The target is a type II toxin-antitoxin system RelE/ParE family toxin from bacteria.

Target sequence: MVQVHISRPAEADLEHIFAVSLERWGEDGRARYLALVKAAFHAIASDPKGPTTRDRSALLAGTRSLHLRHVPGDHRVRDPVHVIFYRAGRASVEIVRVLHERMDPGDHLPRPSSRRRARRR

Starting nanobody (VHH) binder, numbered sequentially along the chain: QLQLVESGGGLVQAGGSLRLSCTASGSTSQMGWFRQGPGKEREFVASILPSLGLTYYADSVKGRFTISRDNAKNTLYLQMNSLKSEDTAVYYCAANSPDSDTPEYGHWGKGTRVTVSS

Structure prediction before any mutation:
């Protein structure tokens, strides 16, 4: 199990997410979403390359993601919409960003991985 | 230069409790506790991001240890309950300054020794 470090951009992302949760669902809703995020960090720290995580190296080298919908357990949050982007090192995990699932992650990651080929299907 | 000073270590019997403190000389962002037991590598114990109230614990201490921070006193705490002989270690406080954005902590205390006797 590795330690979790939250980057300054990810801290700002979470601050905004929790402010929105408080506004929409009150303190109980904010508390449930906070508990979900804590469970997600635990899951990442316990198994940084686990089956519910995705390799995002095409966006930014060494980056992986975990969608909050894949966090196990009964966290009582309906339809969580955020994705945690992180880097896994030998001794630590750095939380890089926490983005809404509808955002283009290439526009929001710390390095320009959104060259002319960022979106292809 | 940010300095971190730990206190509260000592000798305690198994099943007992101790509270460690770490006073920072300046502003901090994420803070944590680490420990190094005899013949072992330094290991993570707990961390806190005080701005969001986010805490995180190693599995070995979850439910027994509580990390907290008094922002007014610029002091980090580790409440250690139900202590076991395996908790015997030198405990280190670690922190980043608010302008740091690295996954490694940049500032470390000298440590405080905790000995848990059977």
């Amino acid at each position: 199990m590795v330690q979790v470090h939250i980057s300054r951009p990810a801290e700002a992302d979470l601050e905004h997410i929790f402010a929105v949760s408080l506004e929409r669902w009150g303190e109980d809703g904010r508390a449930r979403y906070l508990a979900l995020v804590k469970a997600a960090f635990h899951a990442i720290a316990s198994d940084p390359k686990g089956p519910t995580t995705r390799d995002r190296s095409a966006l930014l080298a060494g980056t992986r993601s975990l969608h909050l919908r894949h966090v196990p357990g009964d966290h009582r949050v309906r339809d969580p919409v955020h994705v945690i982007f992180y880097r896994a090192g030998r001794a630590s995990v750095e939380i890089v960003r926490v983005l809404h699932e509808r955002m283009d992650p290439g526009d929001h990651l710390p390095r320009p991985s959104s060259r002319r080929r960022a979106r292809r299907r | 230069q940010l300095q971190l000073v730990e206190s509260g270590g000592g000798l305690v019997q198994a099943g007992g409790s101790l509270r460690l403190s770490c006073t920072a000389s300046g502003s901090t962002s994420q803070m944590g506790w680490f420990r190094q037991g005899p013949g072992k590598e330094r290991e993570f114990v707990a961390s806190i991001l005080p701005s969001l109230g986010l805490t995180y614990y190693a599995d070995s201490v979850k439910g027994r240890f509580t990390i907290s921070r008094d922002n007014a006193k610029n002091t980090l705490y580790l409440q250690m309950n139900s202590l076991k002989s395996e908790d015997t270690a030198v405990y280190y406080c670690a922190a980043n300054s608010p302008d740091s954005d690295t996954p490694e902590y940049g500032h470390w205390g000298k440590g405080t020794r905790v000995t848990v006797s059977s």

All structures and binding outcomes described here are computational predictions, not measurements.

With Q30R, predicted binding comes out weaker than for the starting design, which remains the reference, the best design so far. Binder Q30 hydrogen-bonds to the backbone of target strand residues V4 and I6 and lies against H5. The mutant cannot be placed reliably, but arginine is probably too long to reproduce this close pairing.

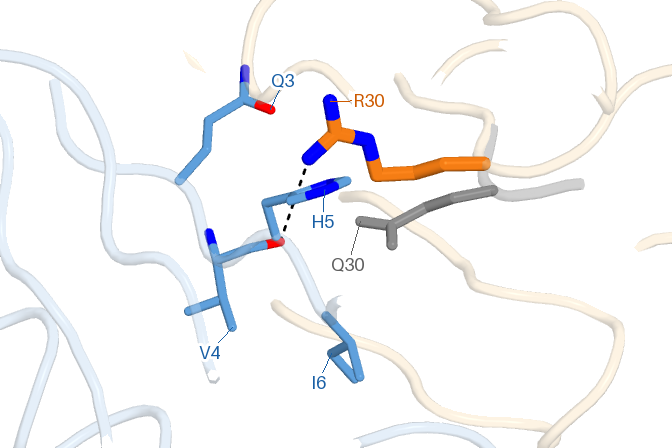
Q30R near target Q3, V4, H5 and I6, with the old side chain gray, the new one orange and target residues blue. These views use one predicted model apiece and draw its polar contacts as dashes; some don't hold up in repeat predictions, and the text doesn't count them.

With Y56W applied, binding is predicted to be enhanced. Binder Y56 rests on target M1, V4, H42 and A45, whereas W56 meets V4, I6 and F41. The larger indole ring appears better able to cover the hydrophobic surface between the target's strand and helix. This mutant becomes the reference.

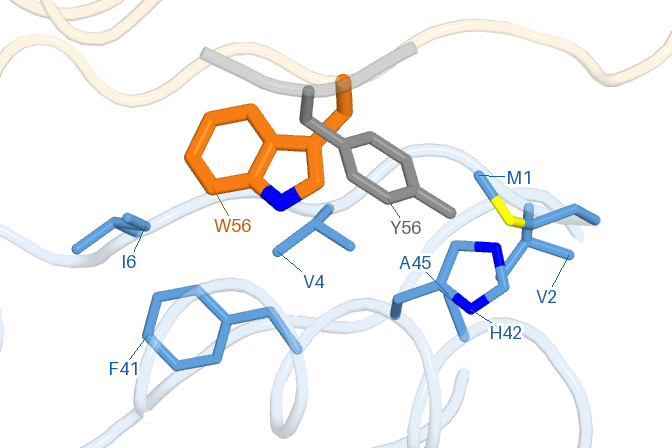
Y56W with target M1, V2, V4, I6, F41, H42 and A45.

The computed binding call for L49G is a large loss. Binder L49 sits against target I6 and E11, and with glycine no dependable arrangement of the complex emerges. Removing the side chain likely leaves a gap over I6 and may loosen the binder's backbone. The reference keeps L49.

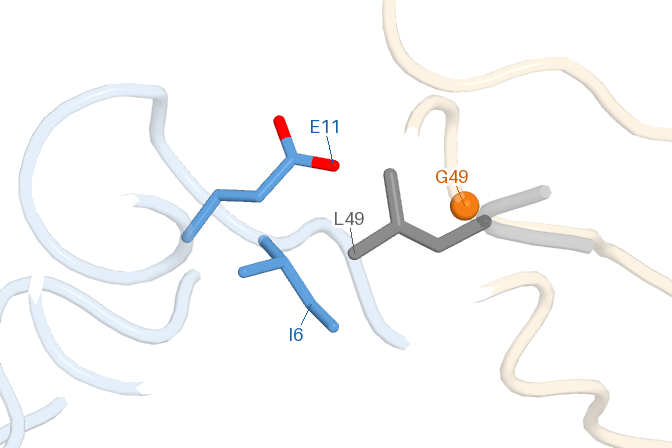
L49G beside target I6 and E11.

The mutant containing S51K is expected to bind about as tightly as the reference. Binder S51 hydrogen-bonds to target E11, while lysine reaches E15, a helical turn away, and forms a salt bridge. Trading one polar interaction for another seems to bring no net benefit, and the change is not kept.

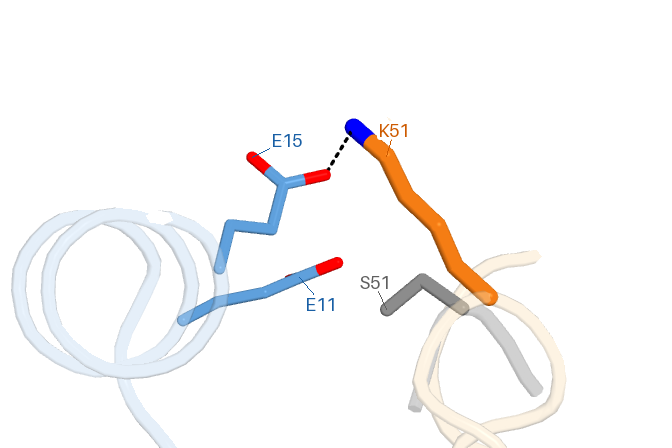
S51K beside target E11 and E15.

For P98E, the modelled consequence for complex formation is essentially no difference. Both binder residues hydrogen-bond through their backbone to target R8, and glutamate adds a salt bridge to it. The cost of desolvating the charges or losing proline's rigidity may offset that addition. P98 stays.

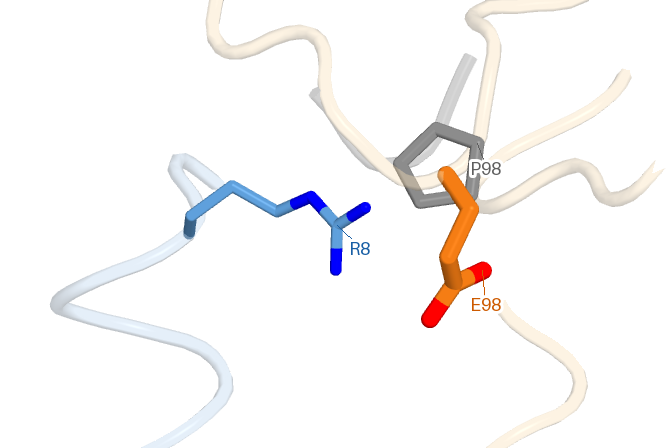
P98E next to target R8.

With S51G, modelled binding comes out weaker than for the reference. The binder loses the hydroxyl that bonds to target E11, and glycine makes no lasting contact in its place. Since lysine is tolerated, this position seems to benefit from a polar partner for the helix's glutamates. S51 is retained.

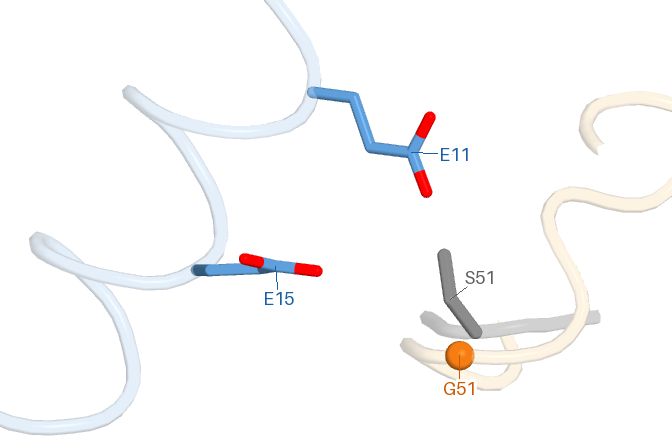
S51G with target E11 and E15.

With Q30V applied, predicted binding is greatly reduced. The mutant has no well-defined placement on the target. Valine's short, nonpolar side chain cannot replace the hydrogen bonds from binder Q30 to the backbone of target V4 and I6, which plausibly accounts for the loss. The change is discarded.

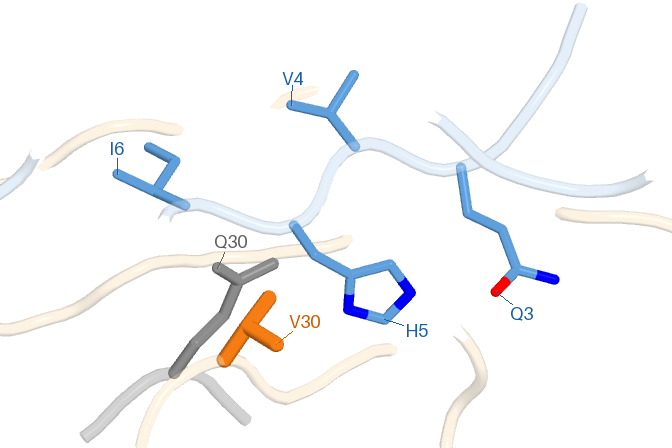
Q30V near target Q3, V4, H5 and I6.

The predicted binding call for L49F is a gain. Binder F49 keeps leucine's contact with target I6 but no longer touches E11. Nearby, binder S51 gains a hydrogen bond to target E15, and the backbone of binder T55 gains one to target K38. Binder L54 shifts from target K38 to F41, while binder W56 leaves target I6. The benefit may therefore come from the aromatic ring reseating its neighbors against the helices. This mutant, carrying F49 and W56, becomes the reference.

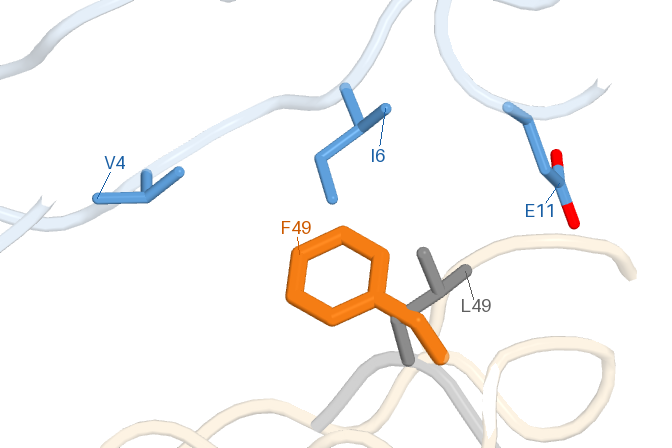
L49F with target V4, I6 and E11.

The mutant containing P103T is predicted to bind with roughly unchanged tightness. Like proline, threonine at this binder position lies against target E94 and hydrogen-bonds through its backbone to target H5. Neither interaction appears to need the proline ring. The reference is unchanged.

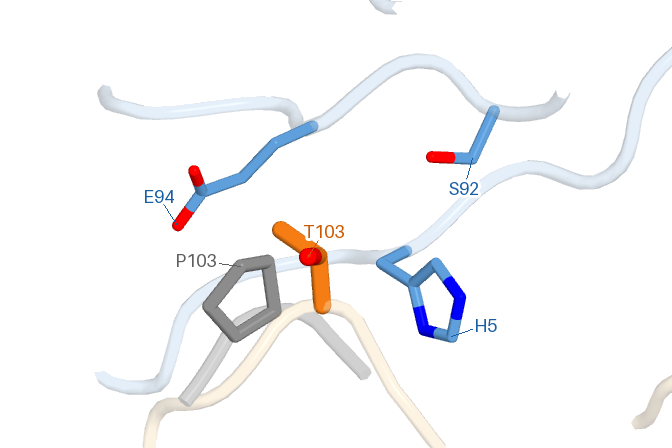
P103T near target H5, S92 and E94.

For the reversion W56Y, the computed consequence is a large loss of binding. In the current reference, binder W56 touches target M1, Q3, V4, F41 and H42 and hydrogen-bonds to the backbone of V2. With tyrosine, the binding mode becomes uncertain. Tyrosine is accommodated in the starting design, so the arrangement around F49 may depend more heavily on the indole. W56 is kept.

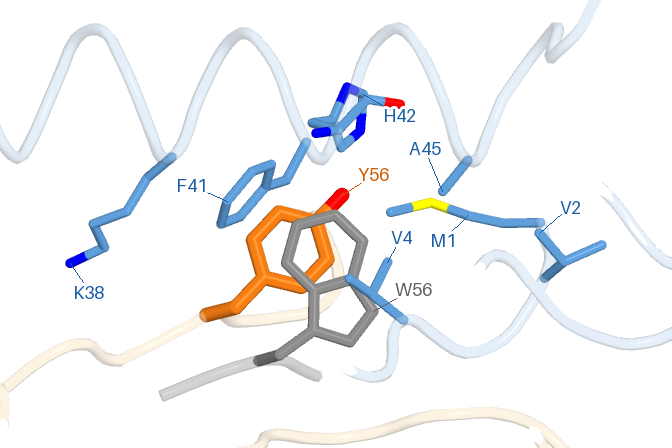
W56Y with target M1, V2, V4, K38, F41, H42 and A45.

With F49I, predicted binding comes out far weaker than for the reference. Binder I49 touches target I6 and E11, as leucine does, and binder L54 regains target K38. The hydrogen bonds from binder S51 to target E15 and from binder T55 to target K38 disappear, as does the contact of binder W56 with target M1. This partial reversal suggests that phenylalanine supports the surrounding interface through its shape, beyond simply being hydrophobic. F49 stays.

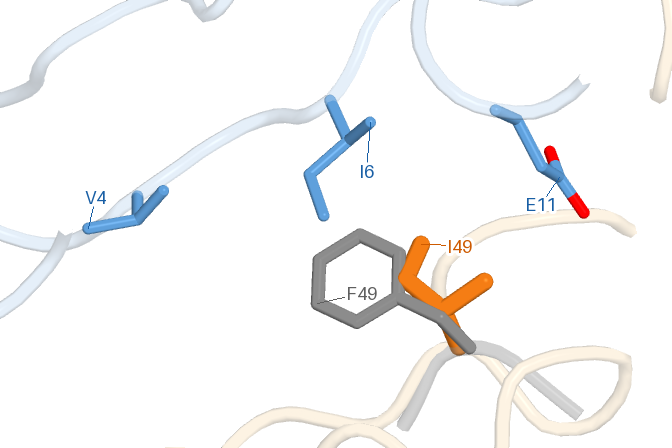
F49I beside target V4, I6 and E11.

With L52T applied, binding is expected to be sharply reduced. Binder L52 lies along target helix residues E11, L14, E15 and F18, and its backbone hydrogen-bonds to target R30. No reliable complex is obtained with threonine, which is probably too small and polar to cover L14 and F18. The change is dropped.

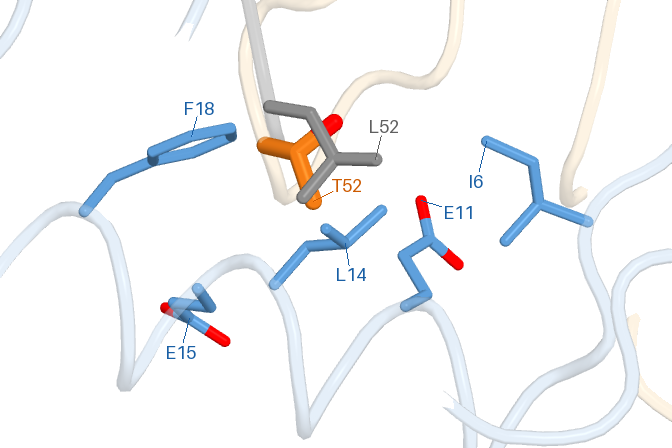
L52T with target I6, E11, L14, E15 and F18.

The modelled binding call for P98L is a large loss. Binder P98 bonds to target R8 through its backbone, and the mutant's position on the target is unresolved. Loss of proline alone is an unlikely explanation, because glutamate is tolerated in an earlier reference. A bulky nonpolar side chain may instead be poorly suited to the surroundings of the charged R8. P98 is retained.

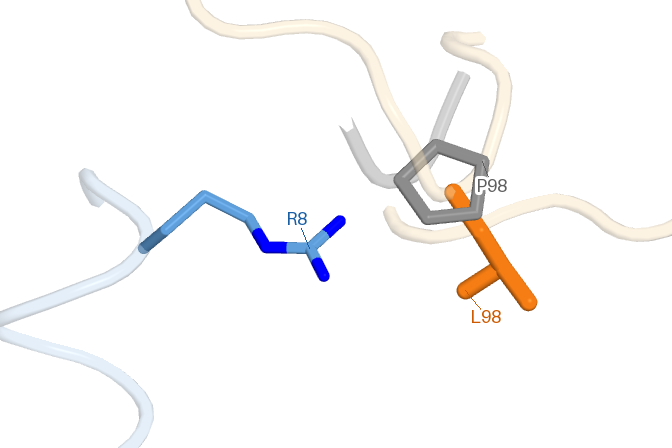
P98L next to target R8.

The mutant containing Q30N is predicted to bind much more loosely. In this reference, binder Q30 rests on target H5 and hydrogen-bonds both to it and to the backbone of I6. The mutant yields no trustworthy geometry. Asparagine has the same amide on a side chain one methylene shorter, suggesting that reach matters as well as chemistry. Q30 stays.

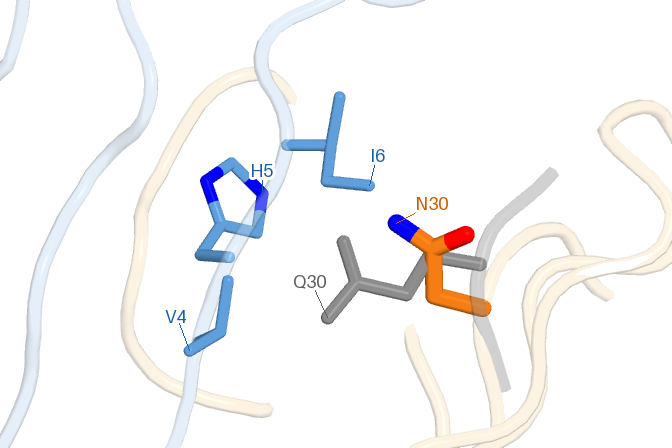
Q30N near target V4, H5 and I6.

For L52I, the predicted consequence for complex formation is a gain. Binder I52 still covers target L14, E15 and F18, but gives up the contact with E11 and the backbone hydrogen bond to target R30. Binder S51 now settles against target E11. The β-branched side chain may fit the helix better while staying hydrophobic, although the contacts alone do not explain the improvement. This mutant becomes the reference.

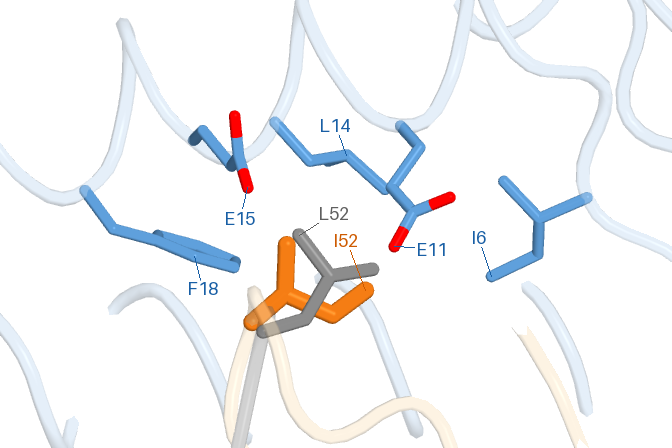
L52I with target I6, E11, L14, E15 and F18.

With N96V, computed binding comes out about equal to the reference. Binder N96 hydrogen-bonds to target H5 in the starting design but has no persistent target contact in this reference, and neither does valine. Binder P103 gains some packing against target H5, apparently to little effect. The change is not adopted.

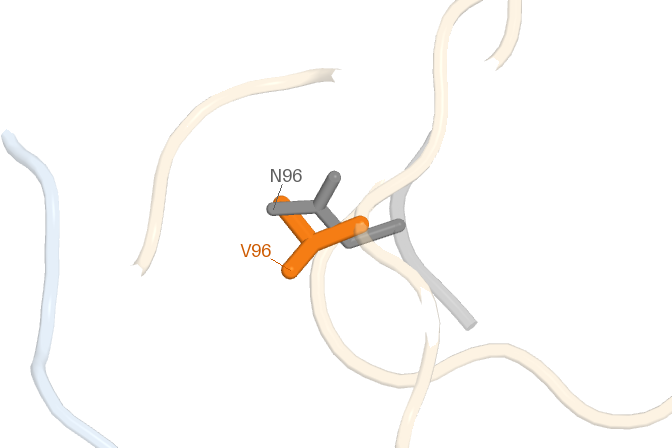
N96V, with no target residue close enough to be drawn.

The best design overall combines Y56W, L49F and L52I. It is predicted to bind far better than the starting nanobody, and its interface is modelled with confidence.

Final sequence: QLQLVESGGGLVQAGGSLRLSCTASGSTSQMGWFRQGPGKEREFVASIFPSIGLTWYADSVKGRFTISRDNAKNTLYLQMNSLKSEDTAVYYCAANSPDSDTPEYGHWGKGTRVTVSS

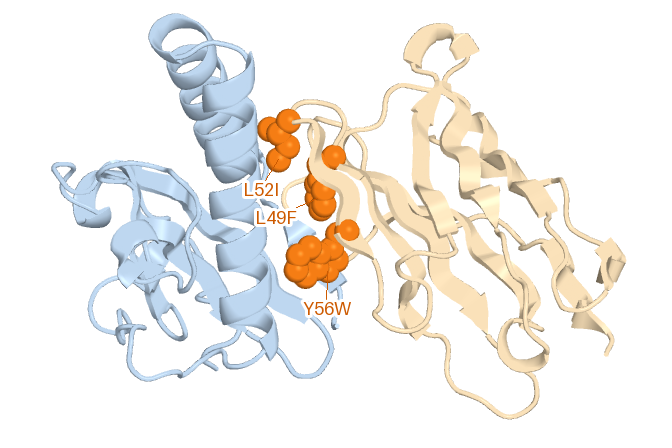
The whole final complex, with the target pale blue, the binder pale orange and side chains that differ from the start as orange spheres.

The predictions favor a binder that covers the target's N-terminal strand and adjoining helices with closely fitting hydrophobic side chains. They prefer tryptophan at binder position 56, over target V4, F41 and the N-terminus, phenylalanine at 49 against target I6, and isoleucine at 52 against target L14 and F18. Among the polar positions, they favor glutamine at binder position 30 to reach the strand backbone, and a hydrogen-bond donor such as serine at 51 for target E11 and E15. Binder positions 98 and 103 hydrogen-bond through their backbones to target R8 and H5, and accept glutamate and threonine, respectively, in place of proline.

The changes to avoid, by these predictions, are arginine, valine or asparagine at binder position 30, glycine or isoleucine at 49, glycine at 51, threonine at 52, tyrosine at 56 and leucine at 98. New salt bridges to target E15 or R8 leave predicted binding about the same, whereas every computed gain comes from changing the size or shape of an aromatic or aliphatic side chain already at the interface.